Exploring a nanobody interface with AbiQ

The target is the protein AbiQ, from Eubacteriales: MEFDVDVRLLSQQFVDDYPSSLYPEFMHKHARPYACLLIDTHEDYIISIPFRSSIHHNHAFLFSGTQRSKSTRSGLDYTKLVLIQKLEYIDNSAALVDNDEYKETRTNIVKIVNQMSKYIDDYVNHMKGTQLLHPREFSRRYRYPTLKYFHDILGIESSAEP

The starting binder is a 124-residue nanobody: QVQLQESGGGLVQAGGSLKLSCTASGLTLSKYRNGWFRQIARKKREFVASISSRLRLTNYLDSVKGRFIISRDDAKNTLYLQMNSLKPEDTAVYYCAAIESYDFSDDPEDYDYWGQGTQVTVSS

Structure prediction before any mutation:
């Protein structure tokens, strides 16, 4: 598995195209850093995972050795990821991330890629019907995911209603 | 064997421009994070600019942002640094360097492959 990674802000163009009135599950903080990943098994899009605090679930990489993690559940939240196909959605500005969070992310980047890839793949397999999760497990894991906004990118067809 | 070779340094007046090149052999720059670093006098090497491997996202030292442009020509396996509006404080030995794409570090101590350096001197 080959991948590239950098830490960036999302651009004003992204905010303009994905307003909170239509996309309430996205993190809308102005200067929020994202781990932006391009991996060969998911090469059609950039996977951007927000750094955040106050994560009240386990579908995230949670920091354990950082200053912020002493007082809050902080980490990279997979339930709030954004899939990007246009580089104009990634800001050219440097993203400011605490050195300890930056280093813990670097040290664990392979684990993060594997966990995030599985989170996406389990959703896609369920929604396409190729490997179903139990309905209660799916509901708990994907209650308010941002993935629902990226069905076109993920190749998930909408069901037509009669 | 990995070799990184810088060129394009020299003497230039303040306000002038130079374009540095770094040609690699023994590794493919586009599979690595690439960086330009500089060493002023007897100080430690400092970060100047970087470009990620496949994402091609760039980062810059604050004092050079807007004046310097990093780029890479994958067909020529060559990294560039366009330096505009040069100032005397930009006088340094400039190095190109590379690190694994997933390491996303701009700290010179994390870089594994280094060129020999090229001198840039900006006169007042």
């Amino acid at each position: 598995m080959e991948f590239d990674v950098d830490v960036r802000l999302l651009s004003q163009q992204f905010v303009d195209d994905y307003p909170s009135s239509l996309y309430p599950e996205f993190m809308h903080k102005h200067a929020r850093p994202y781990a932006c990943l391009l991996i060969d098994t998911h090469e059609d899009y950039i996977i951007s995972i927000p750094f955040r605090s106050s994560i009240h679930h386990n579908h995230a990489f949670l920091f354990s050795g950082t200053q912020r993690s002493k007082s809050t559940r902080s980490g990279l939240d997979y339930t709030k990821l954004v899939l990007i196909q246009k580089l104009e959605y990634i800001d050219n500005s440097a993203a400011l991330v605490d050195n300890d969070e930056y280093k813990e992310t670097r040290t664990n980047i392979v684990k993060i890629v594997n966990q995030m890839s599985k989170y996406i793949d389990d959703y896609v397999n369920h929604m396409k019907g190729t490997q179903l999760l139990h309905p209660r497990e799916f509901s708990r894991r994907y209650r308010y995911p941002t993935l629902k906004y990226f069905h076109d990118i993920l190749g998930i067809e909408s069901s037509a209603e009669p | 064997q990995v070799q990184l070779q810088e060129s394009g340094g020299g003497l230039v007046q303040a306000g002038g421009s130079l374009k540095l090149s770094c040609t690699a052999s023994g590794l493919t720059l586009s599979k690595y994070r690439n960086g330009w670093f500089r060493q002023i006098a007897r100080k430690k090497r400092e970060f100047v600019a970087s470009i990620s491997s496949r994402l091609r996202l760039t980062n810059y030292l604050d004092s050079v942002k807007g004046r310097f442009i990093i780029s890479r020509d994958d067909a020529k396996n060559t990294l560039y640094l366009q330096m505009n509006s040069l100032k005397p404080e930009d006088t340094a030995v400039y190095y190109c360097a590379a690190i694994e794409s997933y390491d996303f570090s701009d700290d010179p101590e994390d870089y594994d492959y280094w060129g020999q350096g090229t001198q840039v001197t900006v006169s007042s």

The site spans the target's strand from Phe3 to Arg8, nearby residues including Leu38 and Ile46, and a helical patch containing Tyr102, Arg106 and Ile109. The binder's CDR2 lies along the strand, while CDR3 reaches the helix. Numbering is sequential along each chain, not by an antibody scheme.

All structures and effects here are computed, not measured, and real binding may differ. Each round mutates the current lead, initially the starting binder, and is compared with it.

How does N59S/F104G change affinity for the target?

Prediction: It probably lowers it sharply, and no reliable pose emerges. Binder Asn59 only grazes the target, but Phe104 nestles among target Val5, Val7, Tyr102, Thr105, Arg106 and Ile109. Glycine would leave this largely hydrophobic pocket empty, the likelier cause.

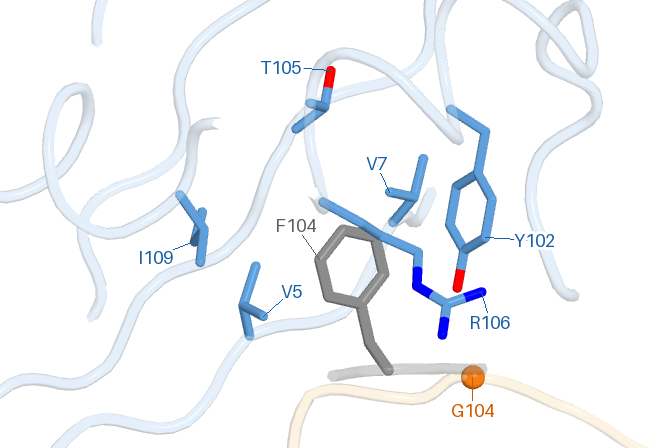
F104G beside target Val5, Tyr102 and Ile109, with the old side chain gray, the new orange and target residues blue. Here and below, any dashes link polar atoms that lie close in one sampled model; a bond that most other predictions lack is treated as absent in the text.

Can you tell me whether R56G/Y102D affects binding?

Prediction: It seems to: binding weakens greatly, leaving the pose uncertain. Binder Arg56 merely brushes target Asp4, while binder Tyr102 rests on target Phe3. Removing a positive charge and adding a negative one may suit this acidic strand poorly.

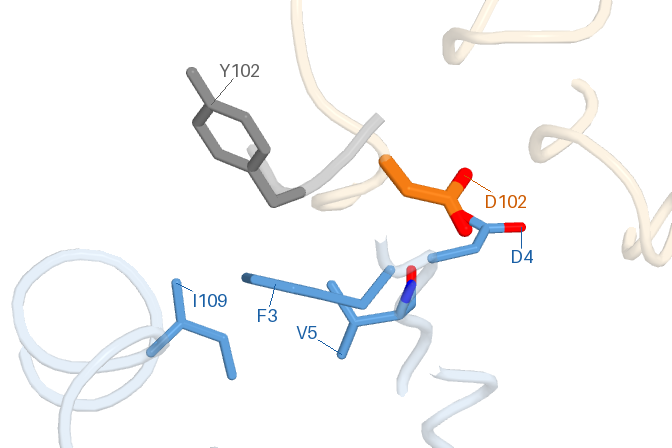
Y102D, overlaid on the earlier design's pose, near target Phe3 and Asp4.

Does S52Y/L57R make this a better binder?

Prediction: No, a much worse one, without a dependable pose. In CDR2, Ser52 hydrogen-bonds to target Asp4, and Leu57 lies against target Arg8 and Ile90. Tyrosine may crowd the strand, and the new arginine may repel Arg8.

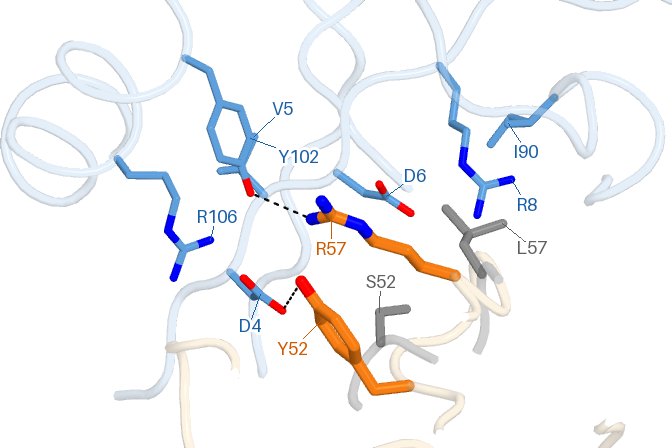
S52Y/L57R with target Asp4, Arg8 and Ile90.

Could you let me know whether S101A is likely to hurt the interaction?

Prediction: No, it should help, and this becomes the current lead. Serine in CDR3 hydrogen-bonds to the backbone of target Phe3, whereas alanine only skims Phe3, Asp4 and Val5. That bond looks dispensable, though the contacts don't explain the gain.

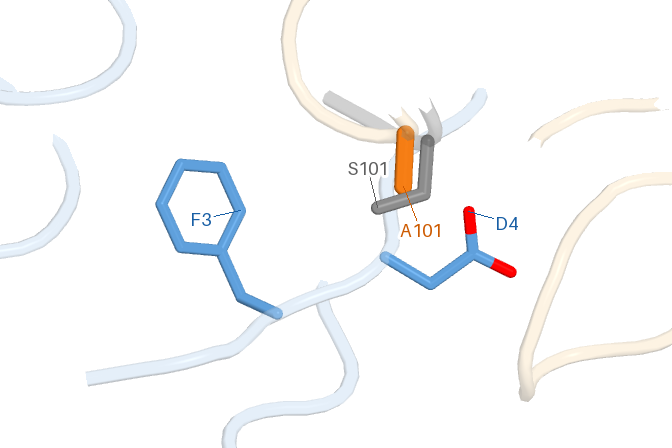
S101A next to target Phe3 and Asp4.

If S52G/F104L were made, would binding suffer?

Prediction: Yes, badly. Glycine gives up the hydrogen bond to target Asp4. Leucine keeps target Val5 and Tyr102 and adds Asp6, but no longer reaches Arg106 or Ile109. Binder Asp103 also loses its backbone bond to Arg106. New strand contacts from binder Arg33 and Leu57 apparently cannot compensate.

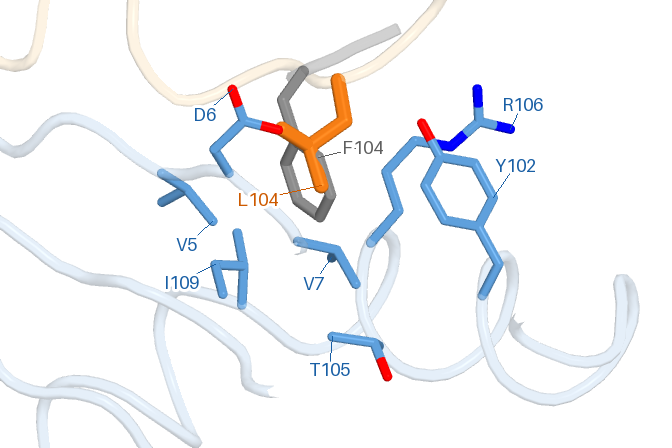
F104L among target Val5, Tyr102, Arg106 and Ile109.

How does S53R/L57V change affinity?

Prediction: It probably falls steeply, and the pose becomes unclear. Binder Ser53 holds target Asp4 through both backbone and side chain, an arrangement bulky arginine may disrupt despite its complementary charge. Valine may also be too short to reach target Arg8 and Ile90.

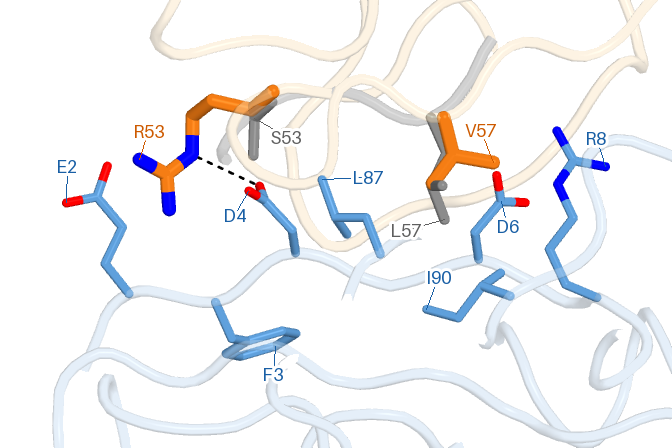
S53R/L57V near target Asp4, Arg8 and Ile90.

Does L55V/L57M affect how the binder holds the target?

Prediction: It seems to: binding is far weaker, with no trustworthy pose. Binder Leu55 fits against target Asp4, Val5, Leu38 and Ile46, a hollow that valine may underfill. Methionine could also disturb the packing on target Arg8 and Ile90.

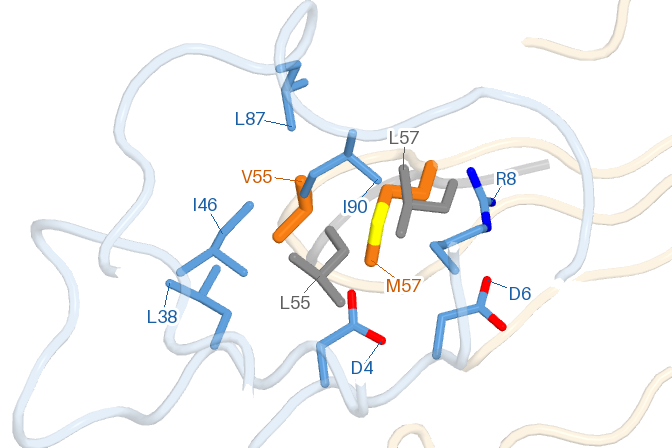
L55V/L57M with target Leu38, Ile46, Arg8 and Ile90.

Does L57F/F104V make for a better binder?

Prediction: No, a far worse one that cannot be placed confidently. Both positions stay hydrophobic, so shape may be the problem: a ring could be awkward beside target Arg8, and valine too small to span Val5 to Ile109.

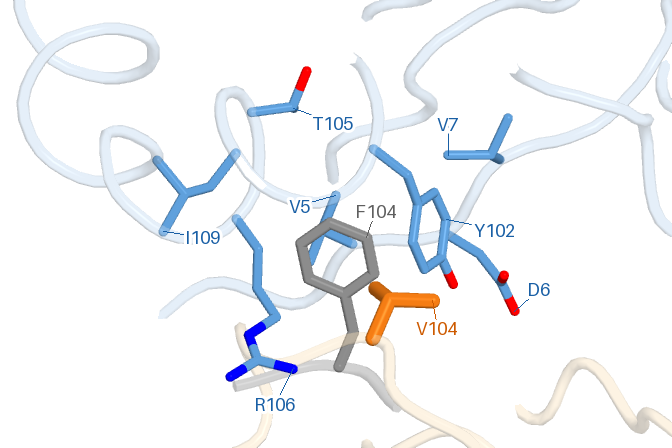
F104V facing target Val5, Tyr102 and Ile109.

Is R54H likely to hurt the interaction?

Prediction: Yes, it likely does. This CDR2 residue keeps its backbone bond to target Asp4, but its packing shifts from Asp40 to Asp4. Shorter and mostly neutral, histidine may complement this acidic surface less well.

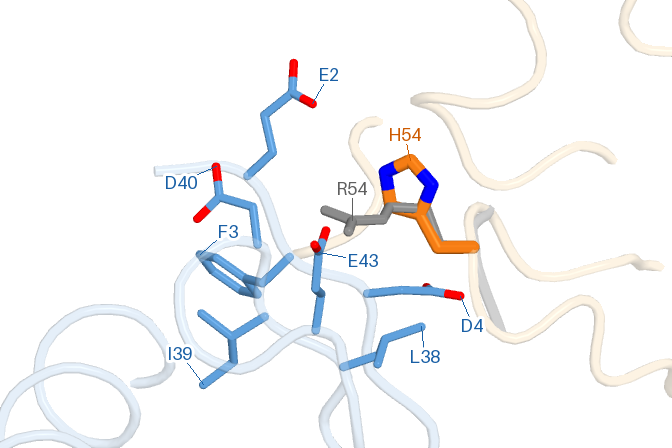
R54H near target Asp4 and Asp40.

If R33Q/F104L were made, would binding suffer?

Prediction: Yes, severely, and no convincing pose remains. Neutral glutamine cannot reproduce the salt bridge from CDR1's Arg33 to target Asp6, and leucine again removes the ring from the helical pocket. Either could be responsible.

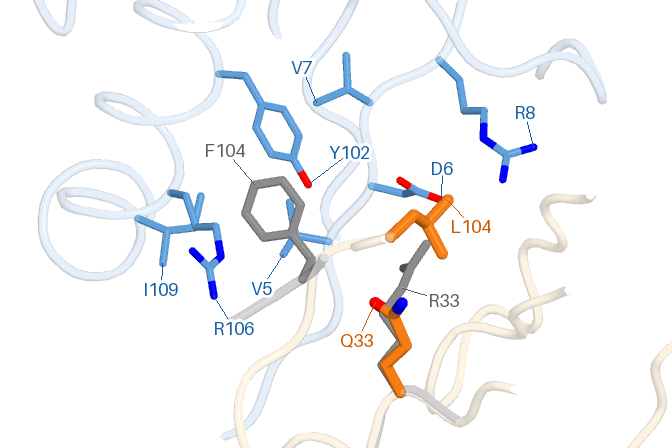
R33Q/F104L, overlaid on the earlier design's pose, with target Asp6, Tyr102 and Ile109.

How does S105D change affinity?

Prediction: It probably lowers it greatly. Binder Ser105 lightly touches target Tyr102 and Arg106, while aspartate packs against Arg106 and forms a salt bridge. These contacts don't explain the loss, though extra negative charge may unsettle an already acidic CDR3.

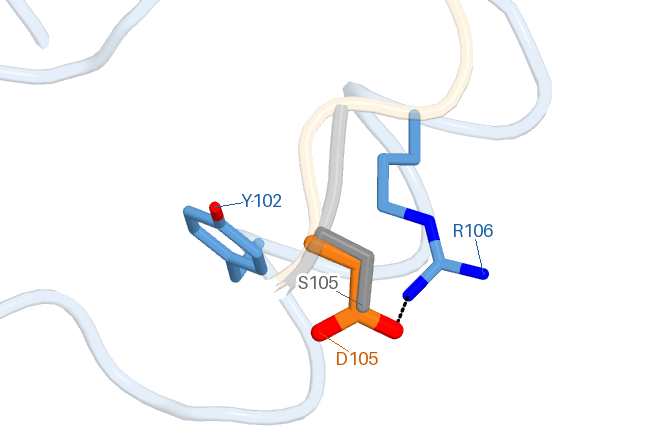
S105D beside target Tyr102 and Arg106.

Can you tell me whether F104M/D110N affects binding?

Prediction: It seems to: binding weakens. Methionine fills much of the pocket but misses target Ile109, which binder Tyr102 now touches. Asparagine forfeits the salt bridge to target Arg106, and binder Asp103 loses its backbone bond there, suggesting a looser grip on the helix.

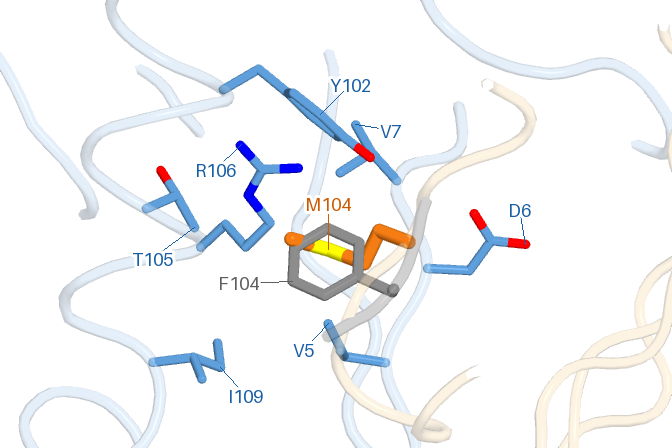
F104M among target Val5, Tyr102, Arg106 and Ile109.

Does L55M/Y102T make this a better binder?

Prediction: Yes, and it becomes the current lead. Methionine preserves leucine's contacts and also reaches target Cys36, while threonine still lies against target Phe3. Fuller packing of the hollow is a plausible reason, but neither mutation is tested alone.

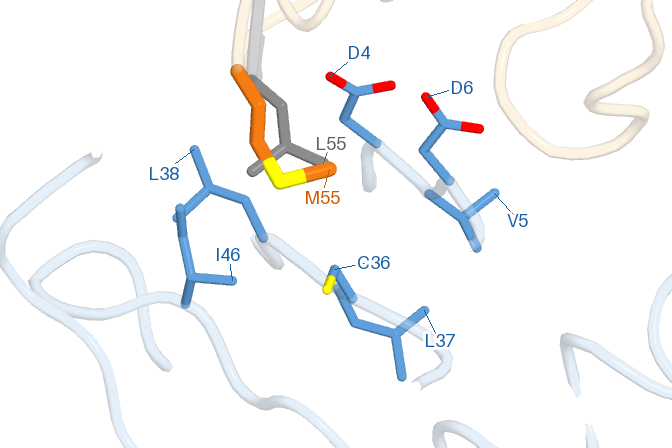
L55M with target Val5, Cys36, Leu38 and Ile46.

Could you let me know whether S52T/T102K is likely to hurt the interaction?

Prediction: No, it should help, so both mutations are carried forward. Threonine retains the hydrogen bond to target Asp4 and adds packing on Asp6. Lysine stays against target Phe3, and its charge may suit the acidic strand. Either could contribute to the gain, which comes despite a lost salt bridge between binder Lys31 and target Glu2.

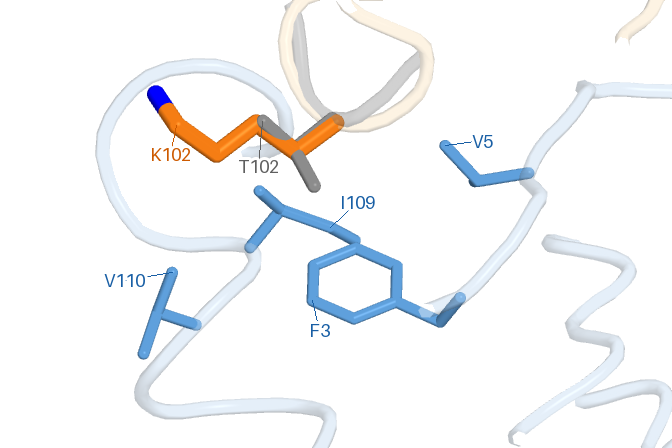
T102K near target Phe3, Val5 and Ile109.

If F104V/S105H were made, would binding suffer?

Prediction: Yes, heavily. Valine keeps target Val5 and Tyr102 but loses Thr105, Arg106 and Ile109. Histidine contacts target Tyr102 in place of Arg106, and binder Asp103 loses its bond to Arg106. Although binder Arg33 gains a bond to target Val5, CDR3 seems to release much of the helix.

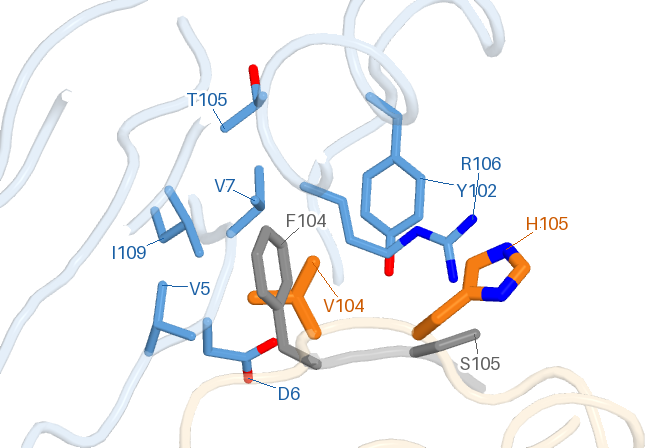
F104V/S105H beside target Tyr102, Arg106 and Ile109.

How does K31R/D103S change affinity?

Prediction: It probably stays about the same, so the current lead stands. Arginine in CDR1 forms a salt bridge with target Glu2, while binder Arg54 and Phe104 each shed a contact. Position 103 still bonds to target Arg106 through its backbone, which may explain why serine is tolerated.

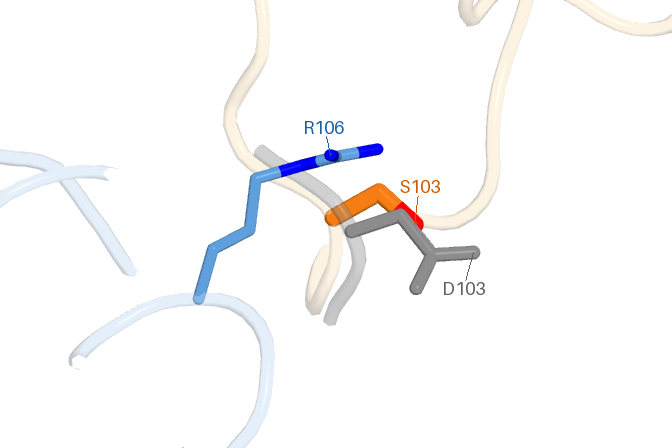
D103S next to target Arg106.

Does K31R alone affect binding?

Prediction: It doesn't appear to, and the mutation is not kept. Here arginine, like lysine, only grazes target Glu2, suggesting that their salt bridge is fleeting and peripheral.

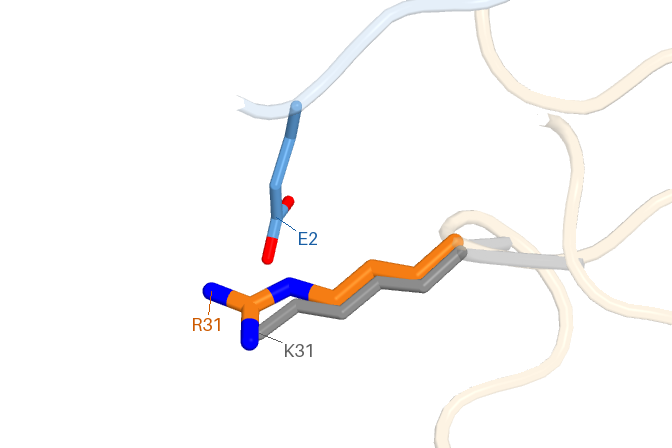
K31R near target Glu2.

The best design carries S52T/L55M/S101A/Y102K. It is predicted to bind far better than the starting binder, with a confidently modelled interface: QVQLQESGGGLVQAGGSLKLSCTASGLTLSKYRNGWFRQIARKKREFVASITSRMRLTNYLDSVKGRFIISRDDAKNTLYLQMNSLKPEDTAVYYCAAIEAKDFSDDPEDYDYWGQGTQVTVSS

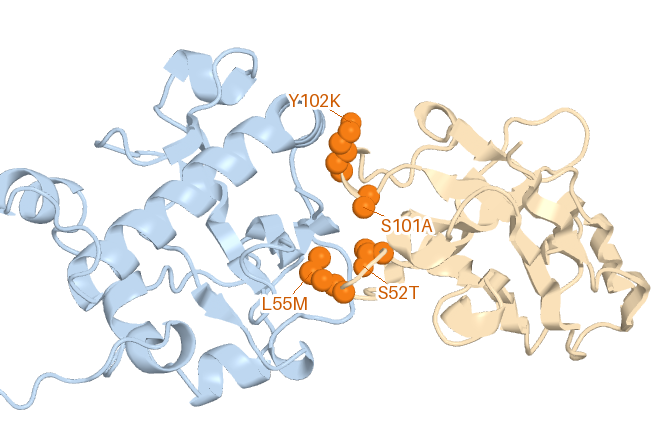
The final complex, with the target pale blue, the binder pale orange and side chains that differ from the start as orange spheres.

What does AbiQ want from a binder? Along its acidic strand, the predictions favor small hydroxyl side chains at binder positions 52 and 53 to bond with target Asp4, Arg33 to pair with target Asp6, and Arg54 over histidine. They favor a long hydrophobic residue such as methionine at 55, reaching target Cys36, Leu38 and Ile46, and leucine at 57 against Arg8 and Ile90.

At the helix, the predictions favor keeping binder Phe104 in its pocket and Asp110 paired with target Arg106. Alanine suits binder position 101, while 102 accepts tyrosine, threonine or lysine, and 31 and 103 show some latitude. They argue against aspartate at 105 and probably at 102, bulky residues at 52 or 53, and a shorter side chain at 55. Every replacement of Leu57 or Phe104 accompanies weaker predicted binding, but always alongside another mutation, so those preferences remain inferences.